The target is a bacterial DUF1830 domain-containing protein, and the binder is a nanobody, numbered here sequentially along its chain. All structures and changes in binding are computed predictions, unconfirmed by measurement.

Target sequence: MISSFELWLETEEYETDLDVTDPCDNFCSIAVTLADGRRYAMNVWTFNFLPLARYDDNYDIREGQEPAKYVLPPDLFVERLDRATLETVIVDLLAKNLMNPNWLCQPD

Starting nanobody: QVKLQESGGGLVQPGGSLRLSCASSVPVFSLNFMGWYRQAPGKQRELVAGIMRFNRKAYADSVKGRFTISRDDAKNTVFLQMNSLTTEDTAVYYCNAHRFVSYEFGYYWGQGTQVTVSS

The two are predicted to dock like this:
């Protein structure tokens, strides 16, 4: 089936020799461009990434520091961060009119 | 606009060490990615090492165990410690950053610093 949108994934920009490739434990920014030219952008996490996001990424706190008391959420949670899963998710969001208007990229 | 300034390149003997620095004009914690690519004569530019958000790191297989990437948020600087250098590490090393602000991506490159590993 040919999609009616183009999907861009930030993680595909890094693809050669990444240490971390687990699609169930990841985060990514994505952009979705519809046929009419509307472009949505959003930050996406897997559900499994949420507990890891509590650590201060400026210092590798997973090795000895207490996790943060709060986390600012992404725009969207998904089970897996791979192209096939995201395409399925975007189709469902579009079909249900769940694309958040705040995700629309502003023309400059 | 993000400006990147590399330093620390030079000439070194095989088995030696160098440390590259890349200073950023914006806070490093605000970048989606900051890291190093390299390009040897006649070859394509390839990823060497990078730091992503949440302190996730990536290394090319050819440098794992020899190179270490780190960041210093107070100095807005990313470092690449290169140990056990071989002649195959000879290249121009470029700092690269990705930024996602206001739902828009930007990609920024430094000017490059030469690393030469030679007897």
């Amino acid at each position: 089936m040919i999609s009616s949108f183009e999907l861009w994934l930030e993680t595909e920009e890094y693809e050669t020799d990444l240490d971390v490739t687990d699609p169930c434990d990841n985060f990514c920014s994505i952009a979705v461009t519809l046929a009419d030219g509307r472009r949505y952008a959003m930050n996406v996490w897997t559900f499994n990434f949420l507990p890891l996001a509590r650590y201060d990424d400026n210092y590798d706190i997973r090795e000895g520091q207490e996790p943060a008391k709060y986390v600012l959420p992404p725009d969207l949670f998904v089970e897996r961060l791979d192209r096939a899963t995201l395409e399925t998710v975007i189709v469902d969001l579009l079909a249900k009119n769940l694309m958040n208007p705040n995700w629309l990229c502003q023309p400059d | 606009q993000v400006k990147l300034q590399e330093s620390g390149g030079g000439l070194v003997q095989p088995g030696g060490s160098l440390r590259l620095s890349c200073a950023s004009s914006v806070p490093v914690f605000s970048l989606n990615f900051m890291g190093w690519y390299r390009q040897a004569p006649g070859k394509q530019r390839e990823l060497v090492a990078g730091i992503m958000r949440f302190n996730r790191k990536a290394y090319a297989d050819s440098v794992k165990g020899r190179f270490t990437i780190s960041r210093d948020d107070a100095k807005n600087t990313v470092f690449l410690q290169m140990n056990s250098l071989t002649t195959e590490d000879t290249a121009v090393y470029y700092c690269n950053a990705h930024r996602f602000v206001s739902y828009e991506f930007g990609y920024y490159w430094g000017q490059g610093t030469q690393v030469t590993v030679s007897s």

The nanobody's CDR2 lies against the target's Phe27, with Phe54 reaching on to the target's Trp45, Phe49 and Ala53. In CDR3, Phe100 and Phe105 cover strands bearing the target's Trp8, Ser29 and Ala41. The binder's Phe33, Met52 and His98 surround the target's Tyr14, while its Arg56 and Lys64 form salt bridges with the target's Asp25 and Asp19. Below, mutated residues always belong to the binder, and the parent sequence is the best design so far.

The first candidate combines R53Y and F54P in CDR2. Both original residues rest on the target's Phe27, and Phe54 also meets Trp45, Phe49 and Ala53. We flag the pair as probably far looser than the parent sequence. No reliable pose emerges. Proline may both strip away hydrophobic surface and constrain the loop, though R53Y could contribute.

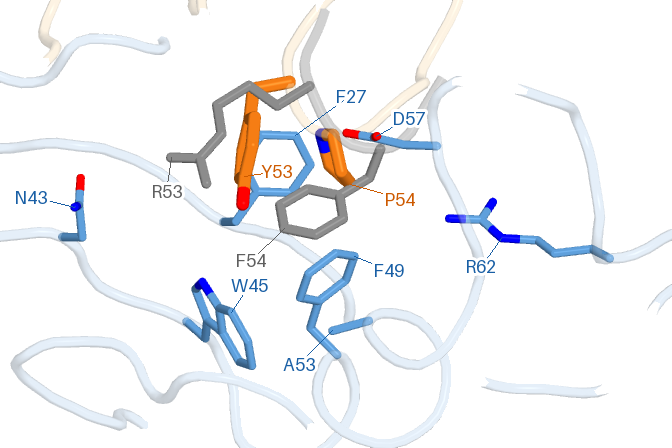
F54P and R53Y overlaid on the parent pose near Phe27, Trp45 and Phe49, with old side chains gray, new ones orange and target residues blue. In every panel, a dashed line is a polar contact in that particular model; the description keeps to bonds found in a majority of the models.

Next, F54L changes the same phenylalanine, and Y59R replaces a CDR2 tyrosine that grazes the target's Asp17 and Asp19. This variant is predicted to bind less tightly than the parent sequence. Its placement is uncertain, so no salt bridge can be assumed for the arginine. Leucine may cover the aromatic patch less fully than a ring.

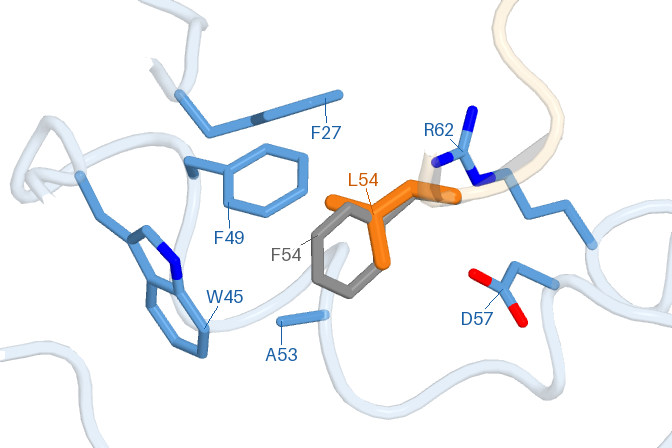
F54L overlaid on the parent pose beside the target's Phe27, Trp45 and Phe49.

F33S removes the CDR1 ring lying against the target's Tyr14, while Y59W enlarges the side chain near its Asp17 and Asp19. In predicted binding, these mutations make the nanobody inferior to the parent sequence. The pose is again unresolved, leaving lost packing at 33 and crowding at 59 as possible causes.

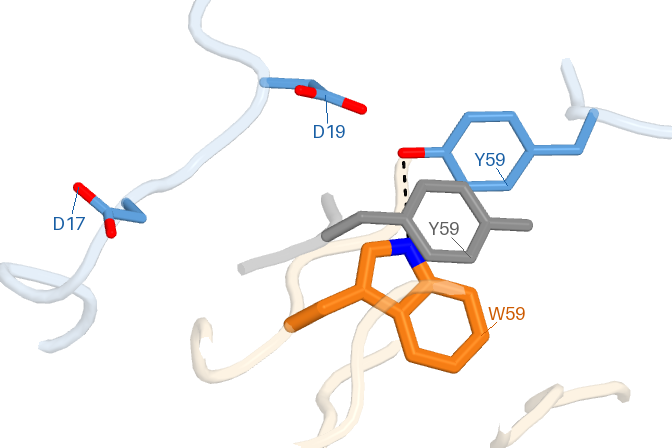
Y59W near the target's Asp17 and Asp19.

F33Y adds a hydroxyl to the ring touching the target's Tyr14, and F54V shortens the residue on its Phe27 patch. The candidate is flagged as probably much looser than the parent sequence. There is no dependable pose to inspect, but valine plausibly lacks the reach of phenylalanine.

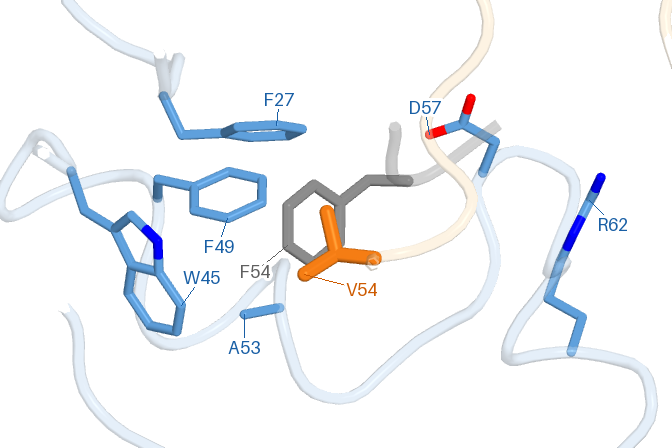
F54V beside the target's Phe27, Trp45 and Phe49.

In CDR3, H98R replaces a histidine touching the target's Tyr14, and Y103I replaces a tyrosine against its Ala41 and Cys105. The modelled complex is tighter than that of the parent sequence, and both mutations carry forward. Arg98 keeps the Tyr14 contact, forms a salt bridge with the target's Glu15 and hydrogen-bonds to the Glu13 backbone. The backbone of Ile103 bonds to the target's Arg39, and framework Tyr37 now bonds to Glu15. A long cation likely suits this acidic stretch, although either mutation could supply the gain.

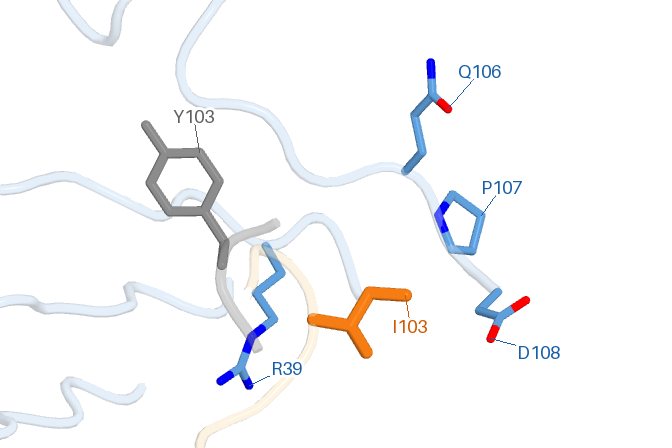
Y103I near the target's Arg39 and Gln106, with the old binder overlaid on the new pose.

F54Q puts an amide on the target's Phe27 patch, and F105L removes a CDR3 ring touching its Trp8, Glu10 and Glu13. For binding, the pair is expected to be far inferior to the parent sequence. No convincing pose is found, perhaps because both ends of the interface lose aromatic packing together.

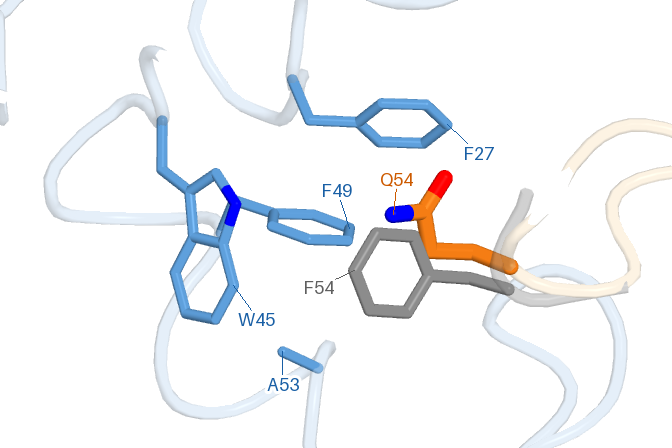
F54Q overlaid on the parent pose beside the target's Phe27, Trp45 and Phe49.

M52R changes a CDR2 methionine resting on the target's Tyr14, and V101T a CDR3 valine with no consistent contact. We flag this candidate as probably tighter, and it becomes the parent sequence. Arg52 packs against the target's Tyr14 and Phe27, bonds to Asn26 and the Phe27 backbone, and takes over a salt bridge to Glu10 from the binder's Arg53. The binder's Asn32 switches from Glu10 to Ser29. Thr101 only brushes the target's Ala41, so arginine, with its nonpolar stem and charged tip, is the likelier contributor, though it is not tested alone.

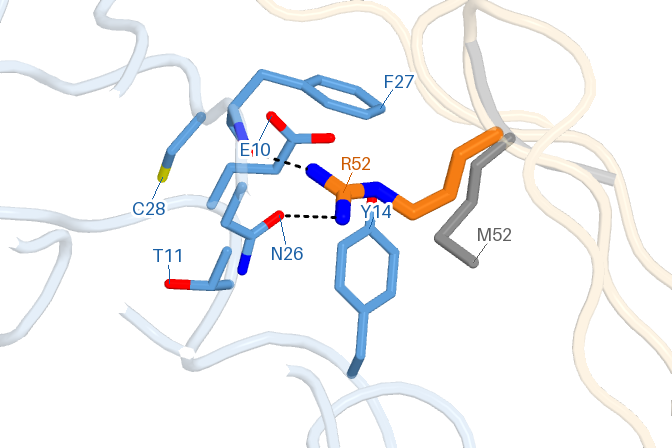
M52R among the target's Glu10, Tyr14, Asn26 and Phe27.

The next candidate carries F33M, F54I and Y107R. Phe33 touches the target's Tyr14 and Leu18, Phe54 covers the Phe27 patch, and CDR3's Tyr107 hydrogen-bonds to the target's Glu13. The variant is computed to bind less tightly than the parent sequence. Met33 loses Leu18, Ile54 loses Ala53, and Arg107 scarcely reaches Glu13. New hydrogen bonds to the target's Asn58 and Arg39 apparently fail to repay these losses.

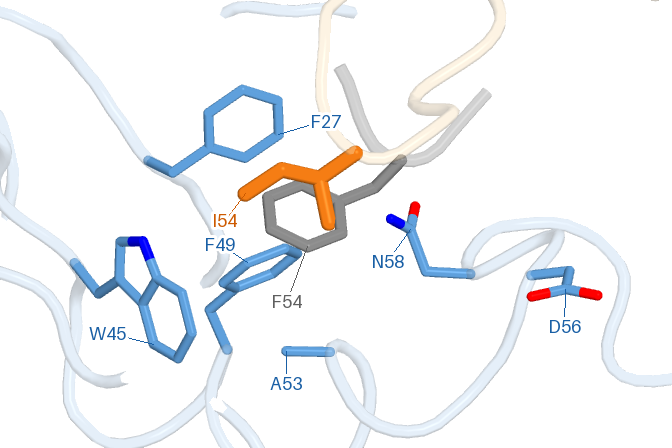
F54I beside the target's Phe27, Trp45, Phe49 and Asn58.

A58G and Y59G remove neighboring CDR2 side chains, one against the target's Leu18 and the other skimming its Asp17. In predicted affinity, the result is superior to the parent sequence and replaces it. The glycines touch little themselves, but the binder's Lys57 and Asn55 gain backbone-to-backbone hydrogen bonds with the target's Asp19 and Asp57, respectively. Arg52 gives up the target's Asn26 and reaches Leu18. Less bulk and more flexibility may let the main chains approach, which would also fit the earlier results with large residues at 59.

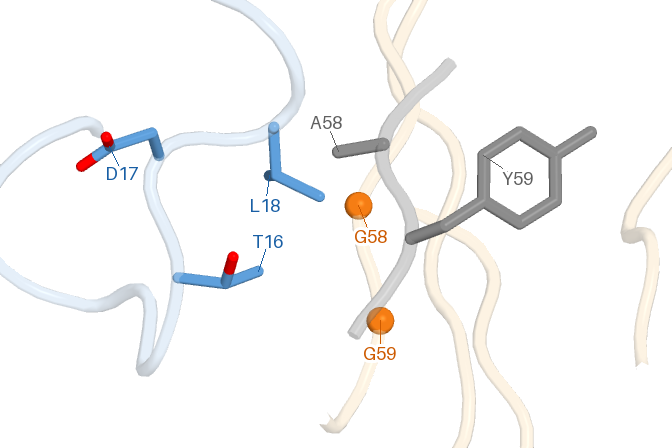
A58G and Y59G alongside the target's Thr16, Asp17 and Leu18.

F29L alters a CDR1 residue at the fringe of the target's Asp57, and F100Y adds a hydroxyl to the ring on its Trp8 and Glu10. The pair is flagged as probably indistinguishable from the parent sequence, which stays. Tyr100 keeps the same partners, and Leu29 settles against Asp57. Small gains may be offset by the binder's Asp73 approaching the target's like-charged Asp56.

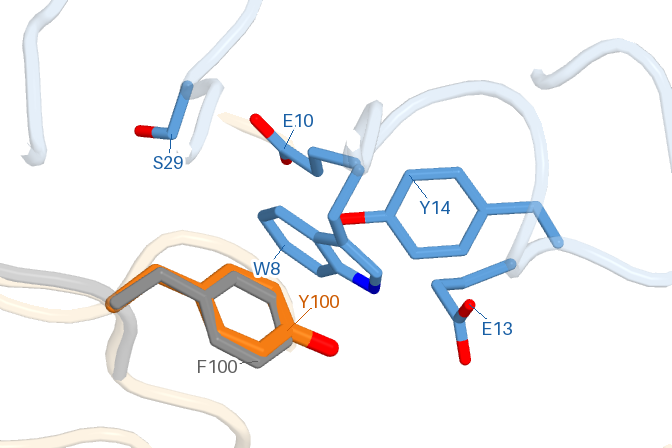
F100Y near the target's Trp8, Glu10 and Ser29.

R52E reverses the charge paired with the target's Glu10. It comes with S102L in CDR3, where serine touches the target's Cys105 and shares a backbone hydrogen bond with Gln106. The predicted complex is far weaker than that of the parent sequence. It has no trustworthy pose, but repulsion between Glu52 and the target's Glu10 is a natural suspect.

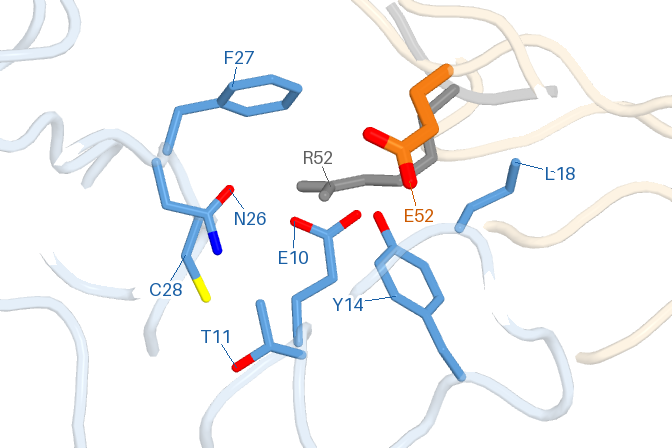
R52E near the target's Glu10, Tyr14 and Phe27.

F100Y returns on the ring beside the target's Trp8, joined by S102P at the serine beside its Cys105 and Y107W at the tyrosine bonded to its Glu13. In terms of binding, the trio presumably makes the nanobody superior, and it becomes the parent sequence. Pro102 packs against the target's Ala41 and Trp103 while keeping the Gln106 backbone bond. Tyr100 adds the target's Ser29, and Gly59 bonds to its Thr16. Trp107 has no lasting contact, and CDR2 loses backbone bonds to the target's Asp57. Proline may stiffen CDR3 and fill a hydrophobic niche, but its share is not isolated.

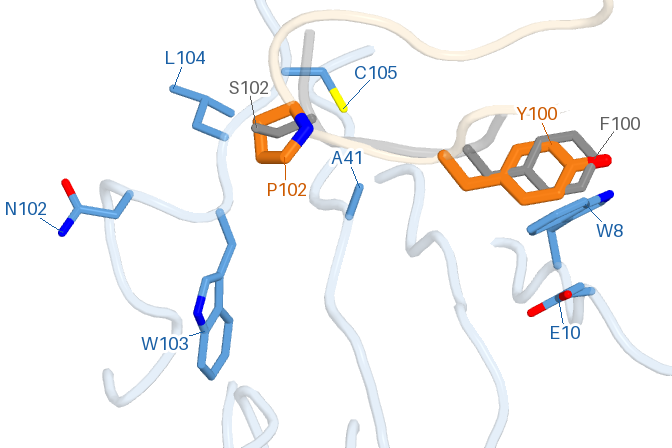
S102P and F100Y near the target's Trp8, Glu10, Ala41 and Trp103.

Now come N32Y, G58F and F105E. Asn32 bonds to the target's Ser29, Gly58 skims its Thr16 to Leu18, and Phe105 lies across its Trp8, Ala31, Arg39 and Ala41. We flag the combination as probably far looser than the parent sequence. The nanobody shifts and Gly59 loses its Thr16 bond. Tyr32 and Phe58 find packing partners, but Glu105 keeps only a hydrogen bond to Trp8. A carboxylate seems poorly suited to that largely nonpolar surface.

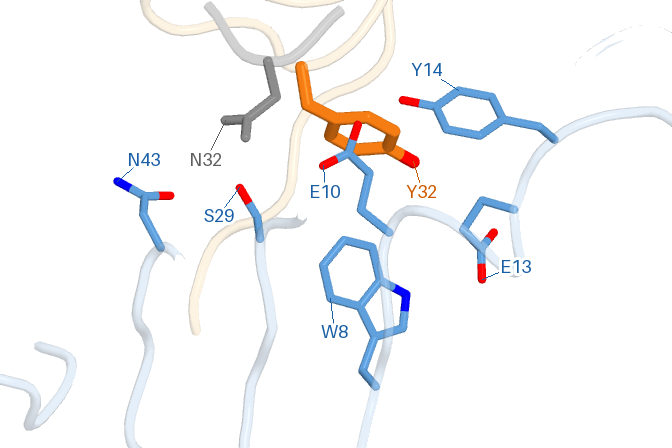
N32Y near the target's Trp8, Glu10, Tyr14 and Ser29.

N55L replaces the CDR2 asparagine against the target's Asp57, and R98W the arginine against its Tyr14. This variant is expected to bind much less tightly than the parent sequence. Without a reliable pose, we can only suggest that hydrophobic replacements sit badly in these acidic surroundings.

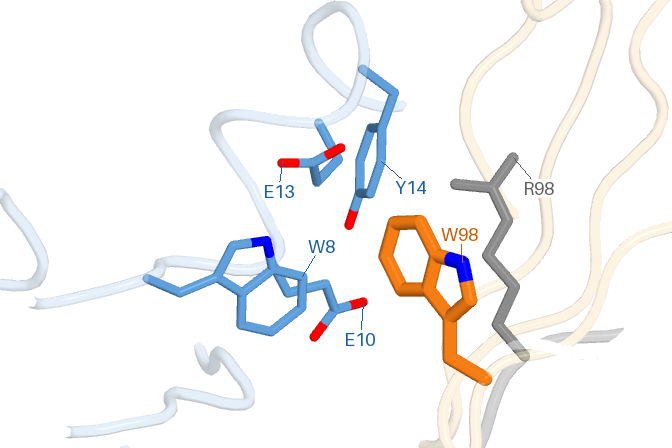
R98W near the target's Trp8, Glu13 and Tyr14.

N32Q lengthens the residue bonded to the target's Ser29, F54L revisits the ring on its Phe27, and R98Y replaces the arginine on its Tyr14. Predicted binding is far inferior to that of the parent sequence. The pose moves, and each new residue lets go of that partner. Gln32 meets the target's Glu10, Leu54 its Trp45 and Phe49, and Tyr98 its Trp8. Hydrogen bonds to the target's Glu15 and Thr16 also vanish, suggesting that the original side chains help hold the nanobody in register.

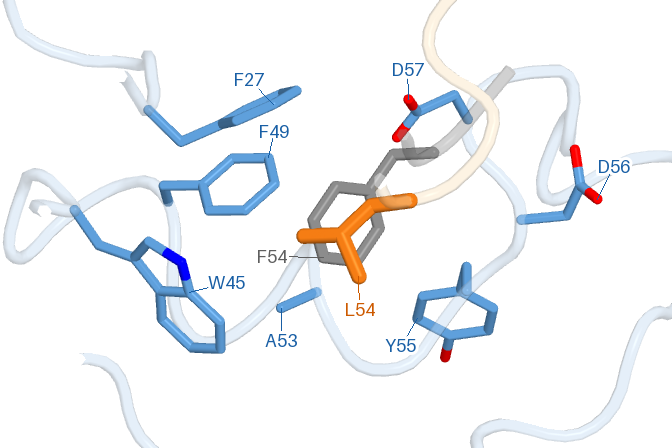
F54L near the target's Phe27, Trp45, Phe49 and Asp57.

G50T adds a side chain in CDR2 where glycine just reaches the target's Leu18, and R52S shortens the arginine spanning its Glu10, Tyr14 and Phe27. The pair is flagged as probably much looser than the parent sequence. No clear pose results. Serine cannot supply arginine's reach or charge, and threonine may crowd the interface.

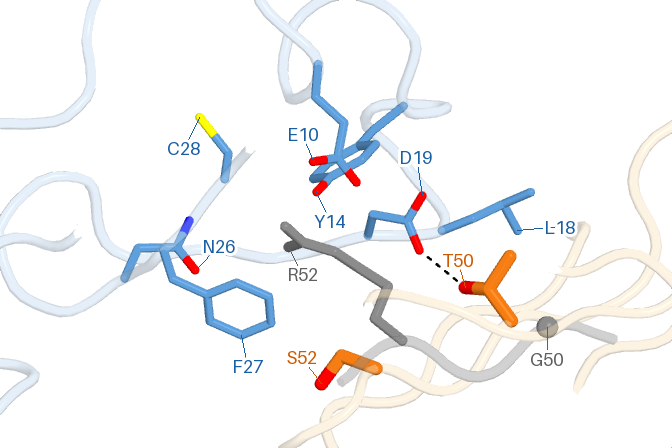
R52S and G50T near the target's Glu10, Tyr14, Leu18 and Phe27.

G50S changes the same glycine near the target's Leu18, while R53L replaces an arginine lying on its Phe27. The modelled complex is less tight than that of the parent sequence. Both positions keep their partners, yet the binder's Phe33 and Arg52 lose Leu18, and framework Leu47 loses the target's Thr16. Even a small side chain at 50 may nudge that loop away, though R53L could also matter.

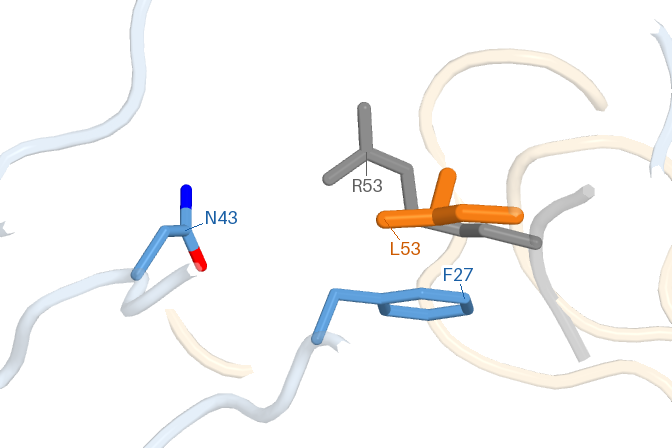
R53L beside the target's Phe27 and Asn43.

N55S trims the residue against the target's Asp57, and F105N replaces the ring covering its Trp8, Ala31, Arg39 and Ala41. In terms of binding, the pair presumably leaves the nanobody far inferior to the parent sequence. The pose shifts, Ser55 makes only glancing contact, and Asn105 retains just Trp8. As with leucine and glutamate here, losing the broad ring is a plausible cause.

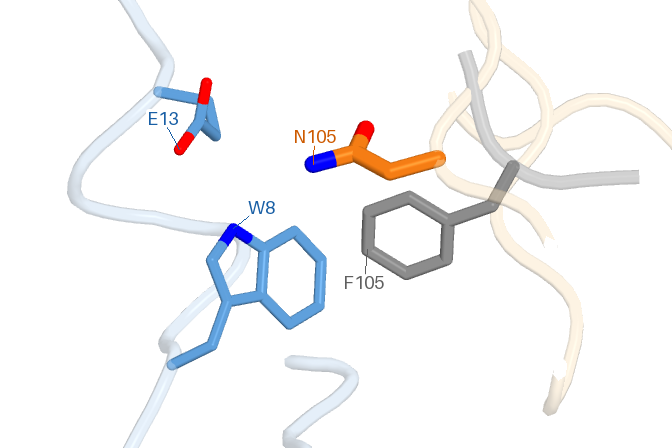
F105N near the target's Trp8 and Glu13, with the old binder overlaid on the new pose.

The best design overall is the candidate that introduces F100Y, S102P and Y107W, on top of H98R, Y103I, M52R, V101T, A58G and Y59G. It has a confidently modelled interface and is predicted to bind far better than the starting nanobody.

Final nanobody: QVKLQESGGGLVQPGGSLRLSCASSVPVFSLNFMGWYRQAPGKQRELVAGIRRFNRKGGADSVKGRFTISRDDAKNTVFLQMNSLTTEDTAVYYCNARRYTPIEFGWYWGQGTQVTVSS

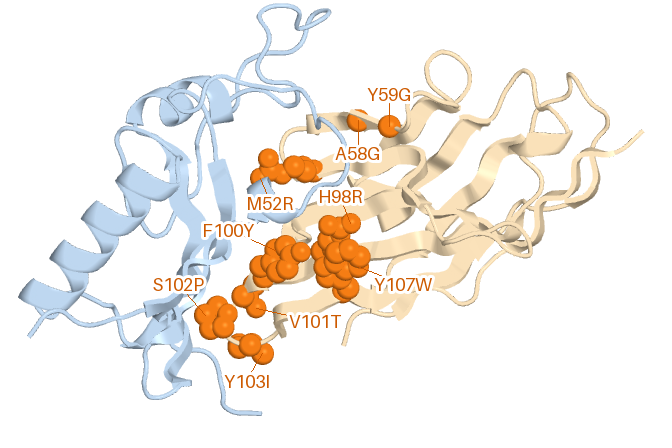
The final complex, with the target pale blue, the binder pale orange and side chains that differ from the start as orange spheres.

Because mutations are always tested in groups, preferences at single positions remain inferences. The predictions favor aromatic rings on the target's nonpolar surfaces: Phe54 on Phe27 and Phe49, Phe105 on Trp8 and Ala41, Phe33 on Tyr14 and Leu18, and phenylalanine or tyrosine at 100 beside Trp8. They favor arginine at 52 and 98, where a long chain can pack against the target's Tyr14 and carry positive charge toward nearby glutamates.

They also favor glycine at 50, 58 and 59, apparently letting the target's Thr16 to Asp19 loop lie close, along with Pro102 against the target's Ala41 and Trp103 and the original Asn32 and Asn55. The changes to avoid, by these predictions, are smaller or polar replacements for the key rings, loss or reversal of the arginines' charge, and added bulk beside that target loop.